The starting design is a 124-residue nanobody that finds no settled position on its target, a DUF3775 domain-containing protein. All structures and effects on binding described here are computed predictions, with no laboratory measurement behind them.

Target sequence: MLDISTYKIAQIILMARELDRAEGELRGFLENLTEEEAVSLVAVMWIGRDTFGPDELEDAKQTAREEASSPTADYLLGTPHLSDHLENGLDALGLSASDDEDDLVRGG

Starting nanobody: QVQLVETGGGLVQPGGSLRLSCTASGFTFKHFDMNWVRQAPGKGLEWLSGITGVYGDTSYADSVKGRFTISRDNAKNTLYLQMNSLQPDDTAVYFCARVSLYYVSPDEPEYDYWGQGTQVTVSS

Predicted structure:
């Protein structure tokens, strides 16, 4: 079960594509996530990166809780291709951020 | 209680072959990328090869490409390195290492656990 909304993931994807402008905004956004939101976000990224399969979401979440060795914001901001991994992870889970991304860009 | 145990090292003549094994325990092996790294006498660590956990995608350093083959058996929690056409320059201690899930680049992996190493000596 994802403990983070696809709308929040869409916001993260858009900021991650514009890091020259949005790095501070993205860091603040990530630092304000709850623990379970951060765990879900890392799990989605790992599924998109093919580290875990899409049927292993709860295993990925538990691994993120147990193996965390640095703050989530530092880890994700240092991850190459973060936005692509998140989109691929959502796709693998049968979800999509595309409509949410369109809403965010156009203002609703 | 993560453990990695290398076996299969030994003395071999130039041109010979060895197969190294690394048996893993204390973690869910299939979720972790694994690397082989060696250290020749008086030298630093040299990355040789890596393999991803879920899909088994492989990569190799140029110095061993075509001679070494990395593989894994997730059902047996075992990582392998098949080494062919061994030369005296391949003499080293060979380590298996678990890649941290929190790494940021395959070109600069961070290892959170290492085996004890197994000695490979290539000599006439």
């Amino acid at each position: 079960m994802l403990d983070i909304s696809t709308y929040k993931i869409a916001q993260i994807i858009l900021m991650a594509r514009e890091l020259d402008r949005a790095e501070g905004e993205l860091r603040g956004f990530l630092e304000n996530l709850t623990e379970e939101e951060a765990v879900s976000l890392v799990a989605v990224m790992w599924i998109g990166r093919d580290t875990f399969g899409p049927d292993e979401l709860e295993d990925a979440k538990q691994t993120a809780r147990e193996e965390a060795s640095s703050p989530t914001a530092d880890y994700l901001l240092g991850t190459p291709h973060l936005s692509d991994h998140l989109e691929n992870g959502l796709d693998a889970l049968g979800l999509s951020a595309s409509d949410d991304e369109d809403d965010l860009v156009r203002g609703g | 209680q993560v453990q990695l145990v290398e076996t299969g090292g030994g003395l071999v003549q130039p041109g010979g072959s060895l197969r190294l094994s690394c048996t893993a325990s204390g973690f869910t092996f299939k979720h972790f990328d694994m690397n082989w790294v060696r250290q020749a006498p008086g030298k630093g660590l040299e990355w040789l090869s890596g393999i991803t956990g879920v899909y088994g995608d492989t990569s190799y350093a140029d110095s061993v490409k075509g001679r070494f083959t990395i593989s894994r058996d997730n059902a047996k929690n075992t990582l392998y390195l098949q080494m062919n056409s061994l030369q005296p320059d391949d003499t080293a201690v060979y380590f298996c290492a678990r890649v941290s899930l929190y790494y940021v680049s395959p070109d600069e992996p961070e290892y959170d656990y290492w085996g004890q190493g197994t000695q490979v000596t290539v000599s006439s």

Residues are numbered sequentially along each chain, without an antibody numbering scheme. Mutations are always in the binder, and each design builds on the best one so far, the current lead.

The pair H31V and L101V is likely detrimental to binding, relative to the starting design. Valine removes a polar ring from CDR1 and shortens a hydrophobic side chain in CDR3. Neither version docks convincingly, so contacts cannot explain the difference. The starting design remains the current lead.

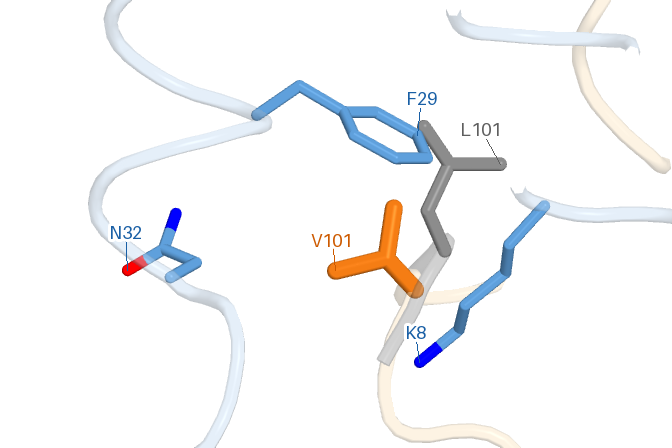
L101V near target Lys8, Phe29 and Asn32, with the old binder laid onto the new pose, the old side chain gray, the new one orange and target residues blue. Throughout, dashed lines are the polar contacts of just the one model drawn; the text goes by what most predictions agree on, which may be fewer bonds.

Introducing Y55R and P106D raises the predicted affinity. The nanobody now takes a definite position, with its Arg55, in CDR2, forming a salt bridge to target Asp50. Binder Asp106, in CDR3, makes no lasting contact. The charge pair is a plausible contributor, though the mutations are not tested separately. Both carry forward.

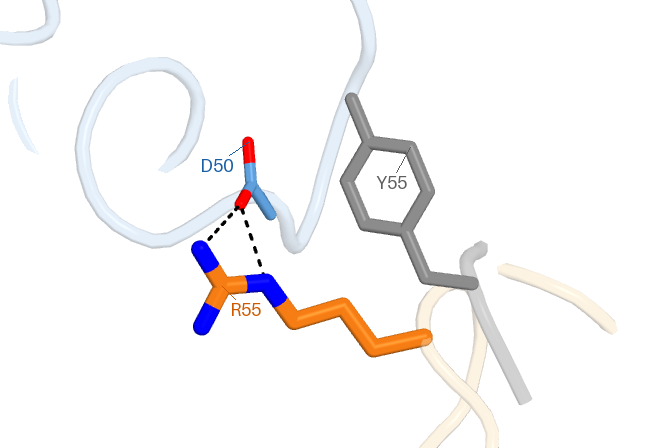
Y55R beside target Asp50.

The variant with H31Q and L101Q shows much poorer predicted binding. In the current lead, binder His31 rests against target Phe52 and hydrogen-bonds to Glu56, while binder Leu101 lies against target Trp46 and makes a backbone hydrogen bond to Tyr75. Flexible, polar glutamines probably suit these aromatic surfaces poorly. The design loses its defined placement and is dropped.

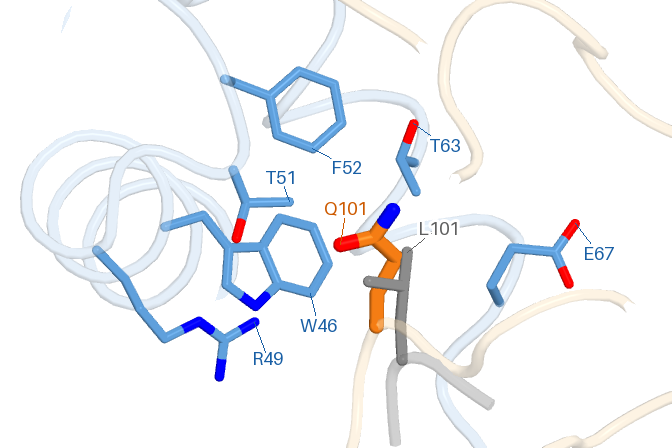
L101Q among target Trp46, Thr51, Phe52 and Thr63.

Together, F32Y, V54T and R55H are likely beneficial for binding. Binder Phe32 simply leans on target Glu67, whereas tyrosine, with its added hydroxyl, hydrogen-bonds to it. Binder Val54 only grazes target Asp50 and Thr51, whereas threonine sits against Asp50 and hydrogen-bonds to its backbone. These gains may outweigh the salt bridge lost at position 55, where histidine hardly reaches Asp50. All three are kept.

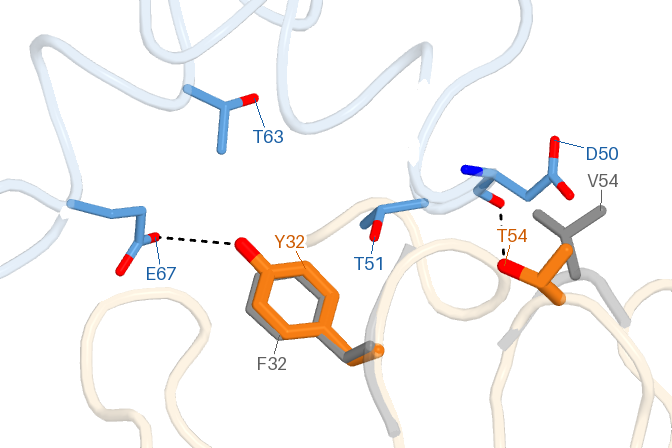
V54T and F32Y with target Asp50, Thr51, Thr63 and Glu67.

Adding Y103N and D106P to CDR3 raises the modelled affinity. Little changes locally: position 103 still brushes target Tyr75, and 106 still has no steady partner. Elsewhere, binder Tyr32 gains packing against target Glu67, and binder Leu101 against target Phe52, so the benefit may come through the shape of the loop. This becomes the current lead.

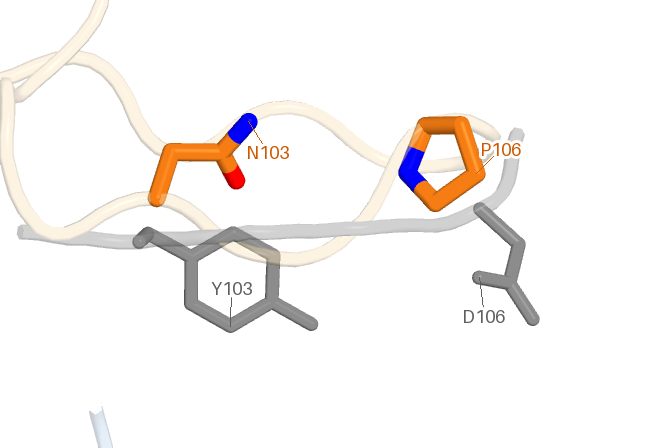
Y103N and D106P, with no target residue close enough to draw.

The R98K and L101R variant shows far poorer computed binding. In the current lead, binder Arg98 forms a salt bridge with target Glu67, and binder Leu101 nestles against target Trp46 and Phe52. Lysine keeps the charge with less reach, while arginine brings a charge to a hydrophobic contact. Either could explain why the design no longer docks reliably, and neither is kept.

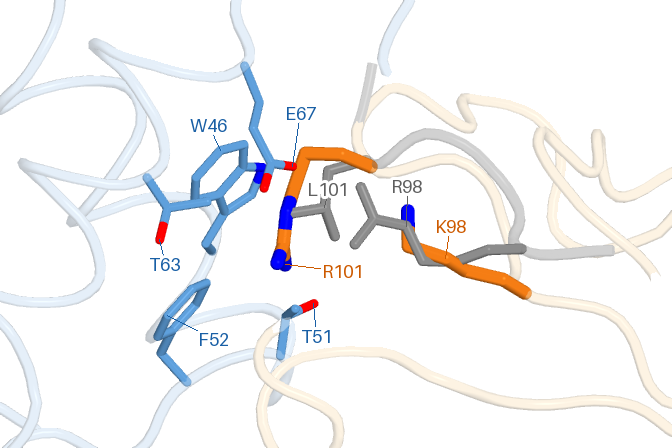
L101R and R98K with target Trp46, Phe52 and Glu67.

Combining T54N, N103E and D112F is likely very detrimental to binding. The mutations replace binder Thr54, which sits against target Asp50, add an acid near target Tyr75, and put a bulky ring in place of binder Asp112 in CDR3. Removing that aspartate should ease repulsion with nearby target Glu67, yet no dependable complex emerges to show what goes amiss. The current lead stands.

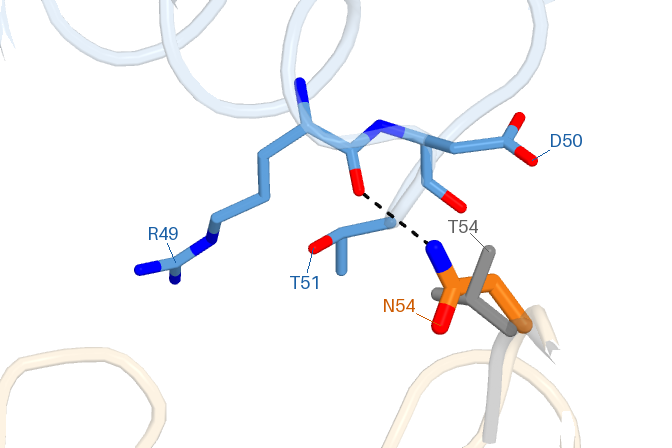
T54N beside target Arg49, Asp50 and Thr51.

Introducing N103S, V104T and S105D into CDR3 increases the expected affinity. Binder Thr104 lies against target Tyr75 and Gly78, just as the similarly shaped valine does. Serine at 103 gives up a faint contact with Tyr75, and position 105 has no stable contact before or after. The contacts do not explain the gain, but all three mutations join the current lead.

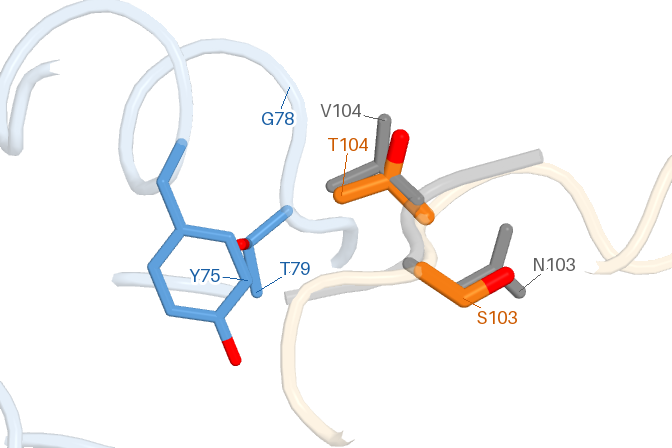
V104T and N103S with target Tyr75, Gly78 and Thr79.

The variant carrying T54V, H55G and D105S shows poorer predicted binding. Binder Val54 still meets target Asp50, glycine at 55 loses the histidine's light contact with it, and position 105 stays unengaged. Losing a hydroxyl beside an acid, or loosening CDR2 with glycine, might account for the decline. The design is set aside.

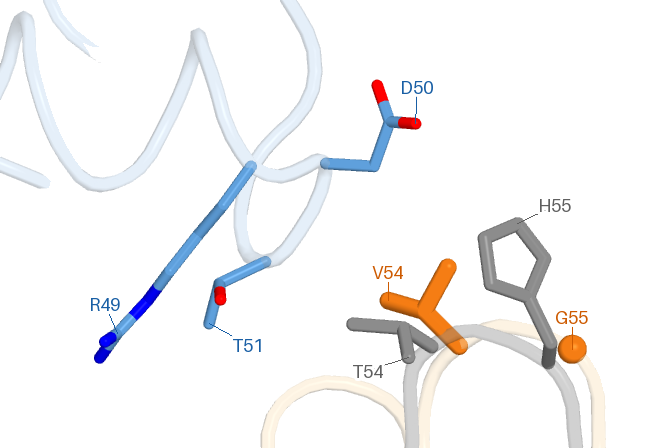
T54V and H55G with target Arg49, Asp50 and Thr51.

Relative to the current lead, H31Y with Y32N is likely to harm binding substantially. Binder Tyr31 keeps the histidine's packing with target Phe52 and a hydrogen bond to Glu56, and also presses against Glu56. The short asparagine at 32 loses the hydrogen bond to target Glu67. That loss or the larger ring at 31 could be responsible, and both mutations are discarded.

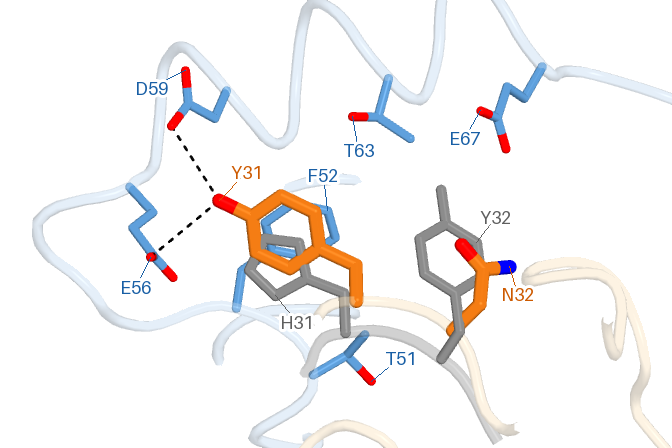
H31Y and Y32N with target Phe52, Glu56 and Glu67.

Introducing K30T and Y102D sharply lowers the predicted affinity. In the current lead, Lys30 of CDR1 forms a salt bridge with target Glu56, and Tyr102 of CDR3 fits against target Trp46, Glu67, Ala68 and Tyr75. Threonine cannot make that bridge, and aspartate trades a broad ring for a charge that Glu67 probably repels. The binder has no clear placement, and the current lead holds.

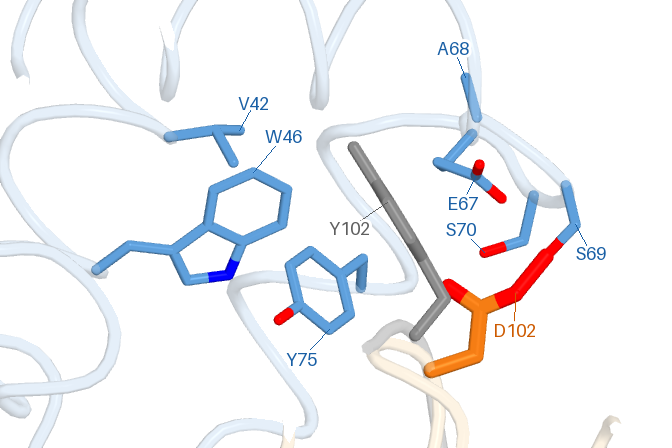
Y102D among target Trp46, Glu67, Ala68 and Tyr75.

The Y32L and D112N variant shows much poorer modelled binding. At binder position 112, asparagine turns a like-charge encounter with target Glu67 into a hydrogen bond. However, leucine at 32 loses the tyrosine's bond to that same glutamate, and binder Leu101 parts from target Phe52. An attractive local repair seems unable to offset changes elsewhere, and the pair is dropped.

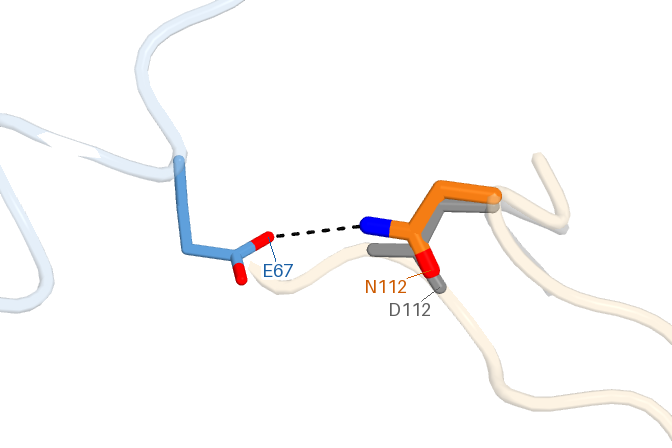
D112N beside target Glu67.

The combination of H31M, Y32A and Y102I is likely highly detrimental to binding. It strips out the binder rings that meet target Phe52, Glu56, Glu67 and the surface around Trp46. The replacements offer neither flat faces nor comparable hydrogen bonding, which may be why the docking becomes uncertain. None is carried forward.

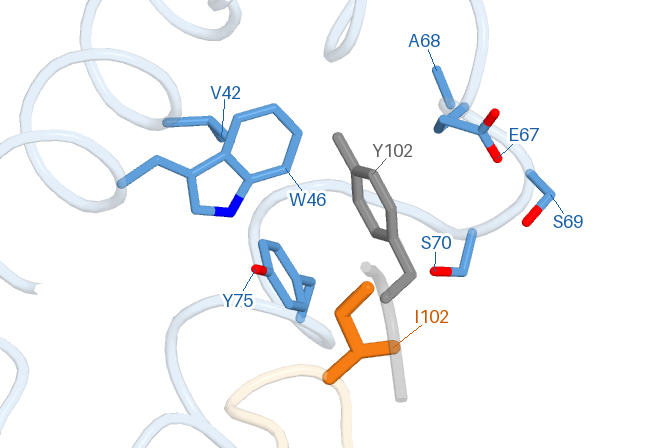
Y102I among target Trp46, Glu67, Ala68 and Tyr75.

Making H31R, Y32F and T54I greatly lowers the computed affinity. Binder Arg31 stays against target Phe52 and gains salt bridges to Glu56 and Asp59. Meanwhile, binder Lys30 loses its own bridge to Glu56, Phe32 lets go of target Glu67, Ile54 only skims target Asp50 and Thr51, and Leu101 leaves target Phe52. The new charge pairs apparently cannot pay for so much disruption, and the current lead stays.

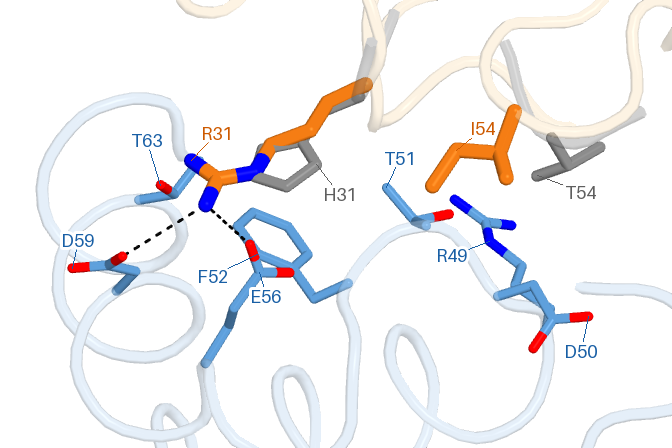
H31R and T54I with target Asp50, Thr51, Phe52, Glu56 and Asp59.

The L101K and Y102V variant shows far poorer predicted binding. Both original binder residues lie against target Trp46 and its aromatic neighbours. Lysine adds a charge there and valine covers much less surface than tyrosine, probably undermining the hydrophobic centre of the interface. No convincing binding position remains, and the design is rejected.

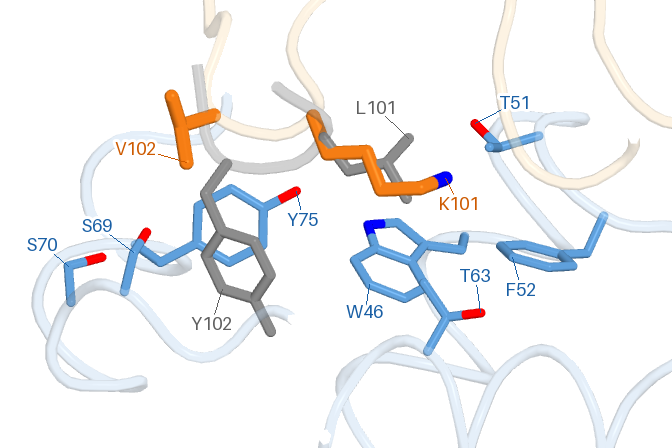
L101K and Y102V with target Trp46, Phe52 and Tyr75.

The pair Y32N and T104N is likely about neutral for binding. Binder Asn32 again loses the bond to target Glu67, while binder Asn104 keeps the packing against target Tyr75 and Gly78 and adds hydrogen bonds to their backbones. The gain may cancel the loss, or both may matter little. The current lead is retained.

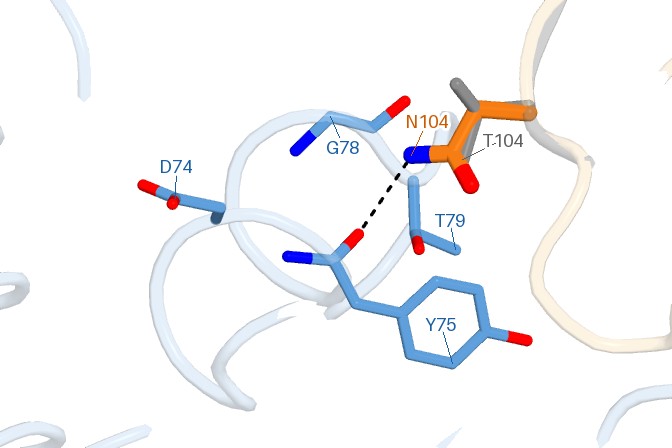
T104N with target Asp74, Tyr75, Gly78 and Thr79.

The best design overall is the one reached by adding N103S, V104T and S105D. It differs from the start by F32Y, V54T, Y55H, Y103S, V104T and S105D, with Pro106 restored. It is predicted to bind far better than the starting nanobody, through a confidently modelled interface.

Best design: QVQLVETGGGLVQPGGSLRLSCTASGFTFKHYDMNWVRQAPGKGLEWLSGITGTHGDTSYADSVKGRFTISRDNAKNTLYLQMNSLQPDDTAVYFCARVSLYSTDPDEPEYDYWGQGTQVTVSS

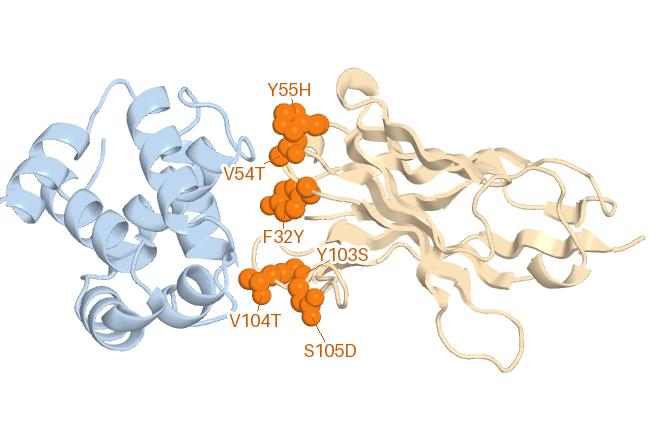
The whole final complex, with the target pale blue, the binder pale orange and side chains that differ from the start as orange spheres.

Against this target, the predictions favor a hydrophobic centre with polar partners around it. Binder Leu101 and Tyr102 cover target Trp46, Phe52 and Tyr75, suggesting a need for a sizeable nonpolar side chain at 101 and an aromatic ring at 102. Every design that puts a smaller, more polar or charged residue at either position fares worse, though always with more than one mutation at once.

Around that centre, the predictions favor positive charges at binder positions 30 and 98, facing target Glu56 and Glu67. They also favor histidine at 31, which both packs and hydrogen-bonds, and threonine at 54, against target Asp50. Threonine at 104 suits target Tyr75 and Gly78. Tyrosine at 32 supplies a hydrogen bond to target Glu67, although asparagine is tolerated there when paired with asparagine at 104. The moves to avoid are replacing binder His31, disturbing Leu101 or Tyr102, and buying a new salt bridge or charge repair at the cost of existing packing.